# An antibody against a SUKH-3 domain protein

The chemical problem at this site was its mixed character: acidic and basic side chains lay among tyrosines, aliphatic groups and exposed backbone. A binder had to cover the greasy parts without stranding the polar ones. The target was a SUKH-3 domain-containing protein from a Clostridiaceae bacterium, and the binder was an antibody Fv. All structures and binding changes here were computational predictions, not observations.

Target sequence: MNQNTINRLLYAGWHHNRKININSIKQKYNQIGLEMPNNVEQFLIEFGMIKIDAPDKKYYDVDFNPFKAIGDYFDSDYFRECLIEYGVNDMVYPIGEARQSNLIVLMTEQNVFYCFTDGCLVKVGDCIEDMLDCLVGECRKEEIILN

Starting heavy and light chains: VH: EVQLVESGGGLIQPGGSLRLSCAASGLTIRHNAISWVRQAPGKGLEWVSVIRRLDLTYYADSVKGRFTISRDNSKNTLYLQMNSLRAEDTAVYYCARGRDFFSSWGQGTLVTVSS VL: DIQMTQSPSSLSASVGDRVTITCQASQDIRIDLNWYQQKPGKAPKLLIYDADNLYTGVPSRFSGSGSGTDFTFTISSLQPEDIATYYCQQSDNYPWTFGQGTRLEIK

Predicted structure:
């Protein structure tokens, strides 16, 4: 990870040995018909509920809050319908939001990370570190997915 | 391939009403943010309105209260209802796909507001 | 509203020249700036998104740079087919706004 990525994470309350209780997140997933994969569970134990603010506009904000990403209107059928149009057939799991709640951050069982909004899908990492460098450090380029 | 086709433009008197349509193929209107962007003859581009998921809408101040963006998902068609038209609404009206940047555009339909 | 000011309003250049167009935002928009090309009688075409990302299928002679309030669009070697009007557009906050445009002609 780039040093700016690390610095922003540390300022937001992350540390290398961070572990949180995610039982309520797992319950929320179950309520919407999702079974949390092991890799998503491990991600949320370390990074879940961290909010990385951007008060001076030098960076964008990221909020690894699955409750916000799910909200009242998460519809797994809607997201599947959308992502299939981009050629993404993997199951995706909501892990947070980015850019003032404008983008939903999604994770697959294969550690592929996407950001999605209506009419735009971008790939932001093939591993946790690359995703964090993309969304938090802003030193790694995203890949727009065309449909 | 994505195609957006505008229709419904024409000549109308000030104070009149007109409804524009944007028929989409190669994309699903329900899954995309779609905007109306207009261009007065010989002038630059002006964003007019957007409809997003969950029917969230935004308008430029110049049209707020007079124009209504909507869609019919079963027809895969976007609409712009324009009321209380003014001479300054004369423009080519484009529909454009995207939230942050407009990756697909229609060919446009001309609206002329003149006595 | 965020106002976008382009410079110059028009320019003439020869084939092979390096062309530079600037765009200034009335407030900090980070990198939320896009560039479009519009040929006469045609719809605009996206060239560059988020300040410096070349959209798919766009020739590599086009590039963008900048952040904050000051942005630059460059054509490294002007080609005859590049005759067009170029627009910047911000996507930091609603309403989305465009620059007034820069008309590019060949000498």
């Amino acid at each position: 990870m780039n040093q700016n990525t690390i610095n922003r994470l540390l300022y937001a309350g992350w540390h290398h040995n961070r572990k949180i209780n995610i039982n309520s997140i797992k319950q929320k997933y179950n309520q919407i018909g999702l079974e949390m994969p092991n890799n998503v569970e491990q991600f949320l134990i370390e990074f879940g509920m961290i909010k990385i603010d951007a008060p001076d506009k030098k960076y964008y904000d990221v909020d690894f809050n699955p409750f916000k990403a799910i909200g009242d209107y998460f519809d797994s059928d809607y997201f599947r319908e959308c992502l299939i149009e981009y050629g993404v057939n993997d199951m995706v799991y909501p892990i947070g939001e980015a850019r003032q709640s404008n983008l939903i951050v999604l994770m697959t069982e294969q550690n592929v990370f996407y950001c999605f909004t209506d009419g735009c899908l971008v790939k932001v990492g093939d591993c946790i570190e690359d995703m964090l460098d993309c969304l938090v450090g802003e030193c790694r380029k995203e890949e727009i997915i065309l449909n | 391939e994505v195609q957006l086709v505008e229709s419904g433009g024409g000549l109308i008197q000030p104070g009149g009403s007109l409804r524009l349509s944007c028929a989409a193929s190669g994309l699903t209107i329900r899954h995309n943010a779609i905007s109306w962007v207009r261009q007065a003859p010989g002038k630059g581009l002006e964003w007019v309105s957007v409809i997003r998921r969950l029917d969230l809408t935004y308008y430029a101040d110049s049209v707020k209260g007079r124009f209504t963006i909507s869609r019919d998902n079963s027809k895969n068609t976007l609409y712009l209802q324009m009321n209380s038209l003014r001479a300054e609404d004369t423009a080519v009206y484009y529909c454009a796909r995207g939230r942050d940047f407009f990756s697909s555009w229609g060919q446009g339909t001309l609206v002329t507001v003149s006595s | 509203d965020i106002q976008m000011t382009q410079s110059p309003s028009s320019l003439s250049a020869s084939v092979g020249d390096r062309v530079t167009i600037t765009c200034q935002a009335s407030q900090d928009i980070r990198i939320d700036l896009n560039w479009y090309q519009q040929k006469p009688g045609k719809a605009p075409k996206l060239l560059i998104y988020d300040a410096d990302n070349l959209y798919t299928g766009v020739p590599s002679r086009f590039s963008g740079s900048g952040s904050g309030t000051d942005f630059t669009f460059t054509i490294s070697s002007l080609q005859p087919e590049d005759i067009a009007t170029y627009y910047c557009q911000q996507s930091d906050n609603y309403p989305w706004t465009f620059g007034q445009g820069t008309r590019l002609e060949i000498k």

Numbering ran sequentially along each chain. Residues marked heavy or light belonged to the antibody, and each mutant was compared with the incumbent, the best design up to that point.

## Around target D118 and G119

The first mutant combined N to R at heavy position 32 with D to T at light position 32. The asparagine had rested on target G119, while the aspartate had packed against and hydrogen-bonded to target Y60. The pair amounted to a large downgrade in predicted binding. No reliable pose emerged, so neither edit could be singled out.

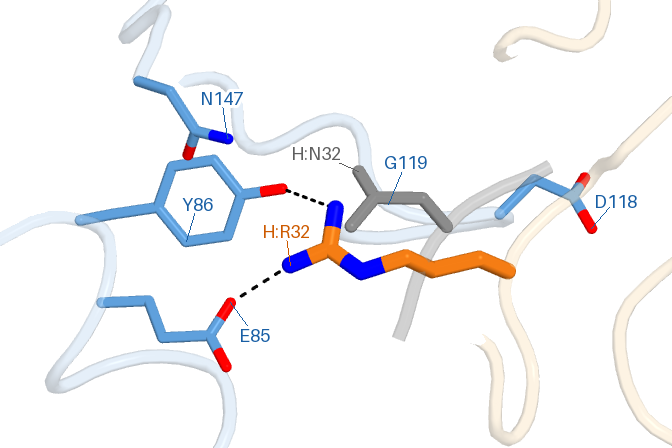
N to R at heavy 32 near target E85, D118 and G119, with the old side chain gray, the new one orange and target residues blue. Throughout, dashed lines are the polar contacts of just the one model drawn; a bond that most other predictions lack is treated as absent in the text.

Next came R to K at heavy position 52, where arginine had hydrogen-bonded to target T117 and formed a salt bridge with target D118. The mutant showed reduced predicted binding. Lysine still touched D118 but made neither polar interaction. Charge alone was apparently insufficient without the reach and multiple donors of a guanidinium group.

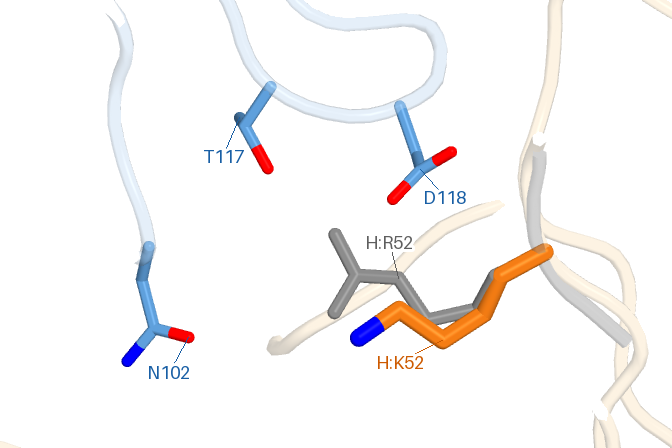
R to K at heavy 52, with target N102, T117 and D118.

N to S at heavy position 32 shortened the residue lying on target G119. This mutant seemed, in the model, to bind less strongly than the incumbent. Serine only grazed target D118 and G119, and neighbouring contacts faded, including the bond from heavy R52 to target T117. It was probably too small to support this patch.

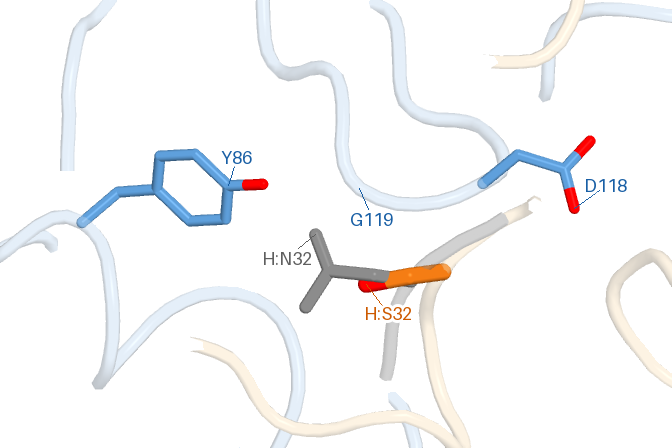
N to S at heavy 32, with target Y86, D118 and G119.

## The light chain and its border with heavy CDR3

D to N at light position 50 neutralized an aspartate that had paired with target R99 but also sat near the like-charged target E142. Here, predicted binding stayed about where it was, and the edit was dropped. Asparagine lost the salt bridge and merely brushed E142. Lost attraction and relieved repulsion may have cancelled.

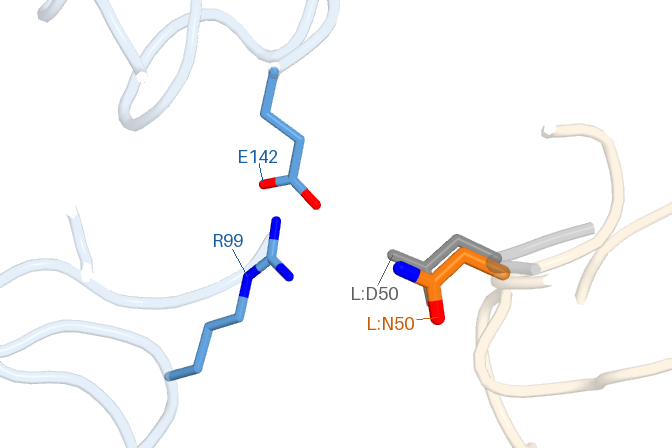
D to N at light 50, with target R99 and E142.

I to K at light position 31 replaced an isoleucine packed against target Y60. This counted as a predicted upgrade, and the mutant became the incumbent. Lysine kept the packing, its backbone hydrogen-bonded to Y60, and heavy R97 gained a bond to target Y86, although other heavy-chain contacts were lost. Neither new bond used the lysine's charge, so the cause of the gain remained unclear.

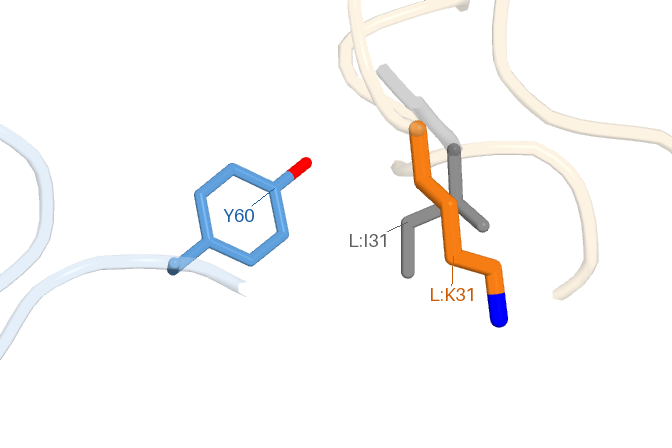
I to K at light 31, with target Y60.

The next mutant paired F to W at heavy position 101 with Y to H at light position 55. The phenylalanine had touched target C120 and I144, and the tyrosine target I144 and L146. It showed weaker computed binding. Tryptophan kept the same partners, whereas histidine made no lasting contact. Poorer cover of this hydrophobic patch was a plausible cause, but the edits were never separated.

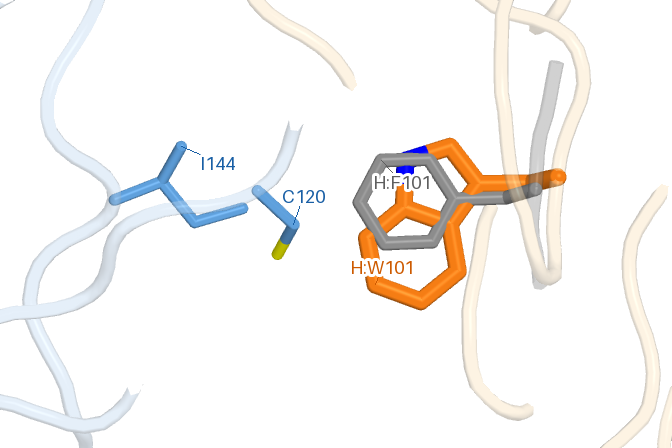
F to W at heavy 101, with target C120 and I144.

R to Y at light position 30 removed an arginine that had packed on target K57 and Y60 and bonded to the target Y59 backbone, with its charge close to that of K57. The mutant appeared to bind more strongly than the incumbent in the model and replaced it. Tyrosine lay along target K57 through Y60 and hydrogen-bonded to target E138 and the K58 backbone, while light K31 lost its backbone bond. A neutral ring likely suited this lysine-rich loop by offering surface without repulsion.

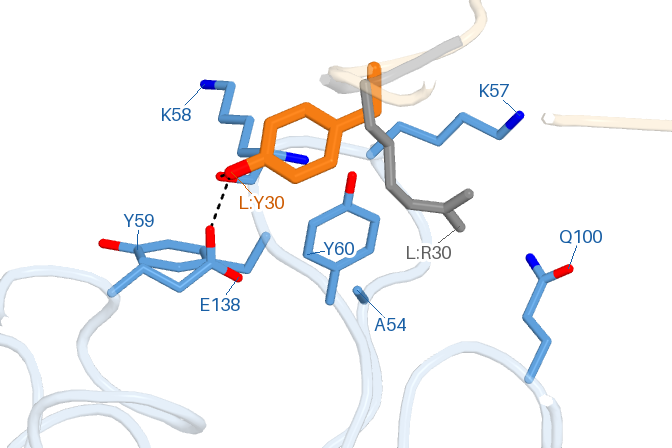
R to Y at light 30, with target K57, K58, Y59, Y60 and E138.

## Heavy CDR1, heavy CDR3 and the light-chain rim

R to Y at heavy position 97 came together with D to E at light position 28. The arginine had hydrogen-bonded to target N147 and the G119 backbone, and the aspartate had contacted target K57. With these edits, predicted binding became far worse, and no dependable pose was found. A rigid ring might have failed to replace arginine's hydrogen bonds, but this mutant could not apportion the loss.

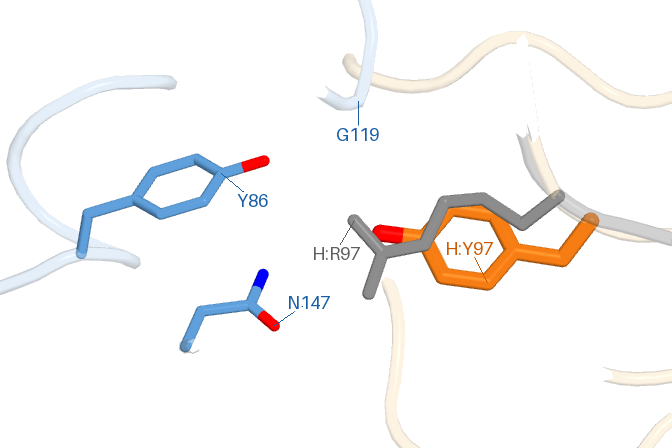
R to Y at heavy 97, with target Y86, G119 and N147.

Another mutant joined N to Y at heavy position 32 with R to F at heavy position 99. The asparagine had touched target G119, and the arginine had hydrogen-bonded to target N102. Together they were an upgrade to predicted binding, and both were carried forward. Tyrosine packed on target E85 and G119 and bonded to target E85 and N147, while phenylalanine settled against target T117 and C120. Despite losses nearby, the rings may have filled the interface better, though the credit could not be divided.

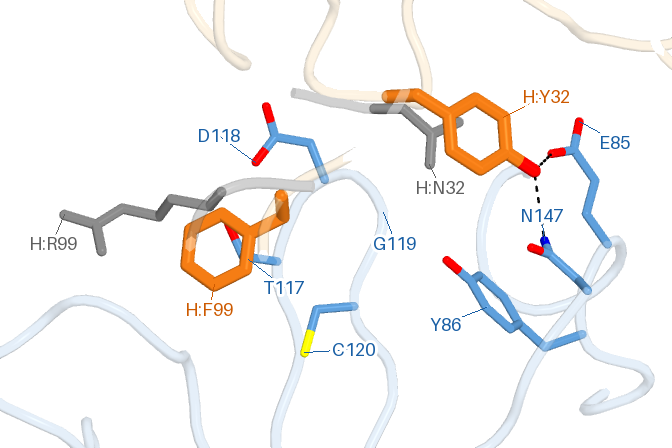
R to F at heavy 99 and N to Y at heavy 32, with target E85, T117, G119, C120 and N147.

Y to H at heavy position 32 and F to R at heavy position 99 then replaced the tyrosine linking target E85 to N147 and the phenylalanine on target T117 and C120. The mutant showed reduced binding in the prediction. Histidine bonded to E85 but not N147, and arginine regained target N102 but left C120. Either change could have contributed.

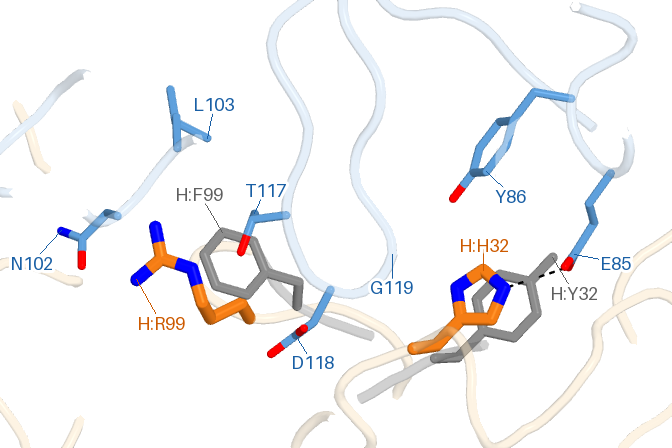
Y to H at heavy 32 and F to R at heavy 99, with target E85, Y86, N102, T117 and G119.

D to G at light position 28 removed a side chain resting on target K57. The mutant seemed to bind about as strongly as the incumbent in the model and was not retained. Glycine made no persistent contact, while the light S91 backbone gained a bond to target R99. The aspartate had probably contributed little.

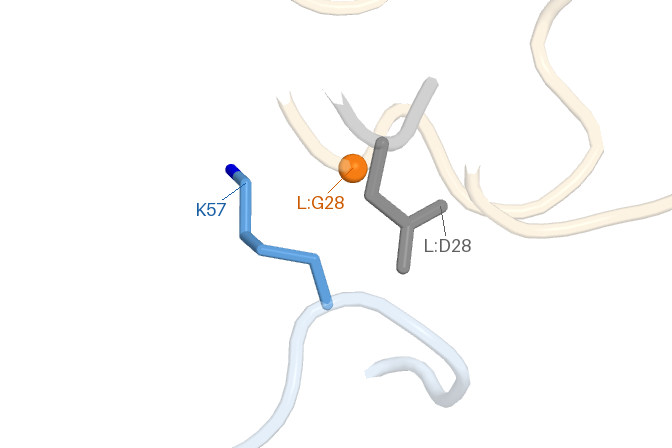
D to G at light 28, with target K57.

Y to M at light position 49 changed a framework residue packed against target I144 and L146. Computed binding stayed roughly level, so tyrosine remained. Methionine covered the same residues, suggesting that nonpolar bulk mattered more here than a ring.

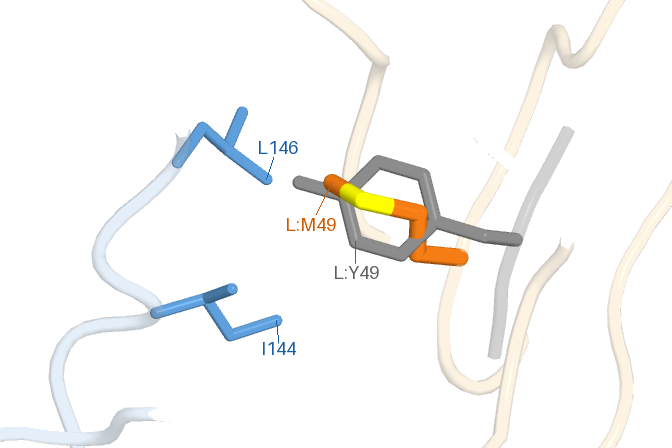
Y to M at light 49, with target I144 and L146.

## Target D118, K57 and E85

R to N at heavy position 52 replaced the arginine bonded to target T117 and D118. This was a large downgrade in predicted binding. Asparagine scarcely reached D118, and the pose shifted, rearranging the heavy CDR1 contacts. Lysine had kept the charge and much of the length, whereas asparagine kept neither, which likely explained the steeper loss.

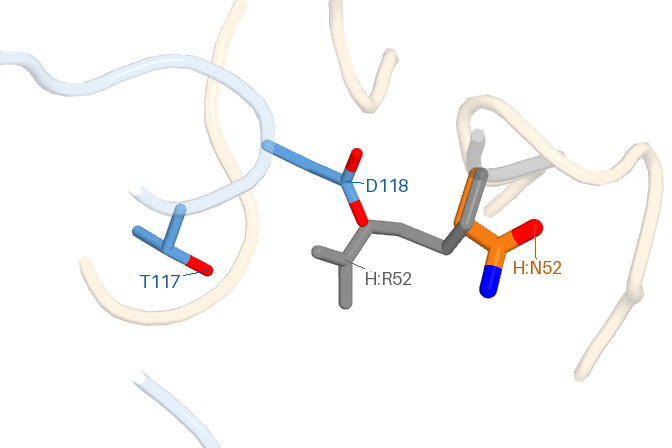
R to N at heavy 52, with target T117 and D118.

D to E at light position 28, now alone, lengthened the residue touching target K57. The mutant showed essentially unchanged predicted binding and was set aside. Glutamate, like glycine, held no stable contact. This pointed to heavy R to Y at position 97 as the likelier cause of the earlier paired loss, although the incumbent had since changed.

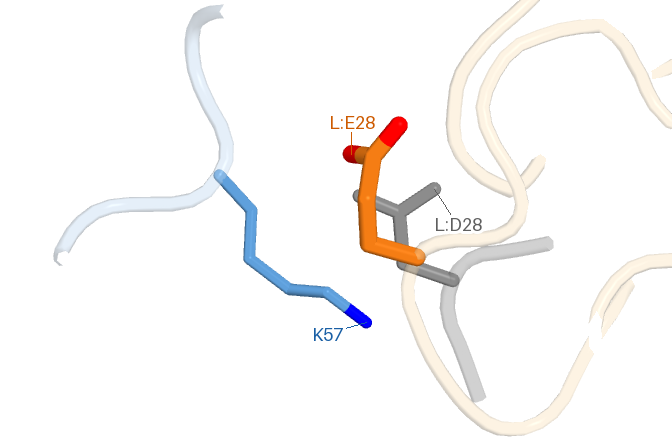
D to E at light 28, with target K57.

Y to H at heavy position 32, also alone, replaced the tyrosine bonded to target E85 and N147. The model suggested weaker binding than for the incumbent. Histidine kept the E85 bond and the contact with target G119, but lost the N147 bond and the packing on E85. The shorter ring apparently could not span the gap, supporting a role for tyrosine independent of heavy position 99.

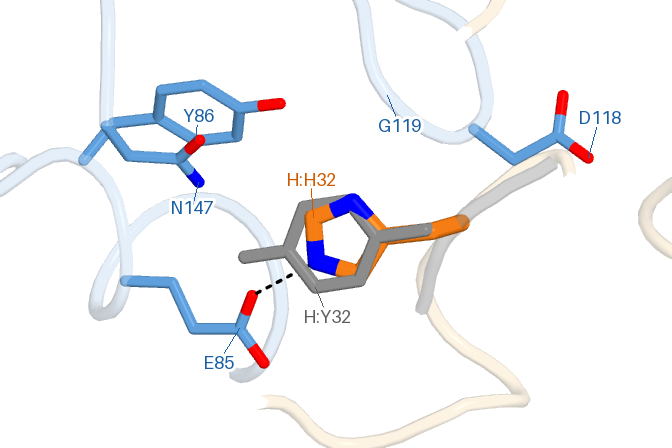
Y to H at heavy 32, with target E85, G119 and N147.

## What the site favored

The best design carried I to K at light 31, R to Y at light 30, N to Y at heavy 32 and R to F at heavy 99. Its modelled interface was confident, and its predicted binding was far better than that of the start.

Final sequences: VH: EVQLVESGGGLIQPGGSLRLSCAASGLTIRHYAISWVRQAPGKGLEWVSVIRRLDLTYYADSVKGRFTISRDNSKNTLYLQMNSLRAEDTAVYYCARGFDFFSSWGQGTLVTVSS VL: DIQMTQSPSSLSASVGDRVTITCQASQDIYKDLNWYQQKPGKAPKLLIYDADNLYTGVPSRFSGSGSGTDFTFTISSLQPEDIATYYCQQSDNYPWTFGQGTRLEIK

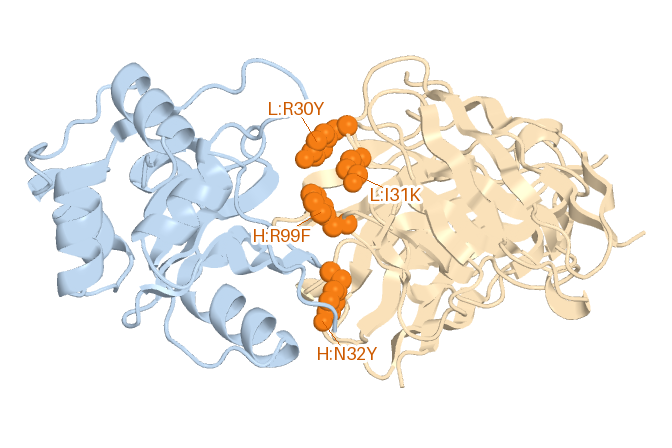
The final complex, with the target pale blue, the binder pale orange and side chains differing from the start as orange spheres.

The predictions favored arginine at heavy 52 for target T117 and D118, tyrosine at heavy 32 to span target E85 and N147, and tyrosine over arginine at light 30 beside target K57 and K58. They also preferred lysine at light 31, for uncertain reasons. Heavy F99 and R97 were worth keeping, though neither was tested alone. Heavy R30 and H31, never edited, held the target helix around E81.

Target I144 and L146 appeared to suit nonpolar cover, with tyrosine or methionine acceptable at light 49, while light 28 and 50 tolerated the changes tried. The predictions argued against shortening heavy 52, placing serine or histidine at heavy 32, and assuming that a matching charge could replace a well-fitted side chain.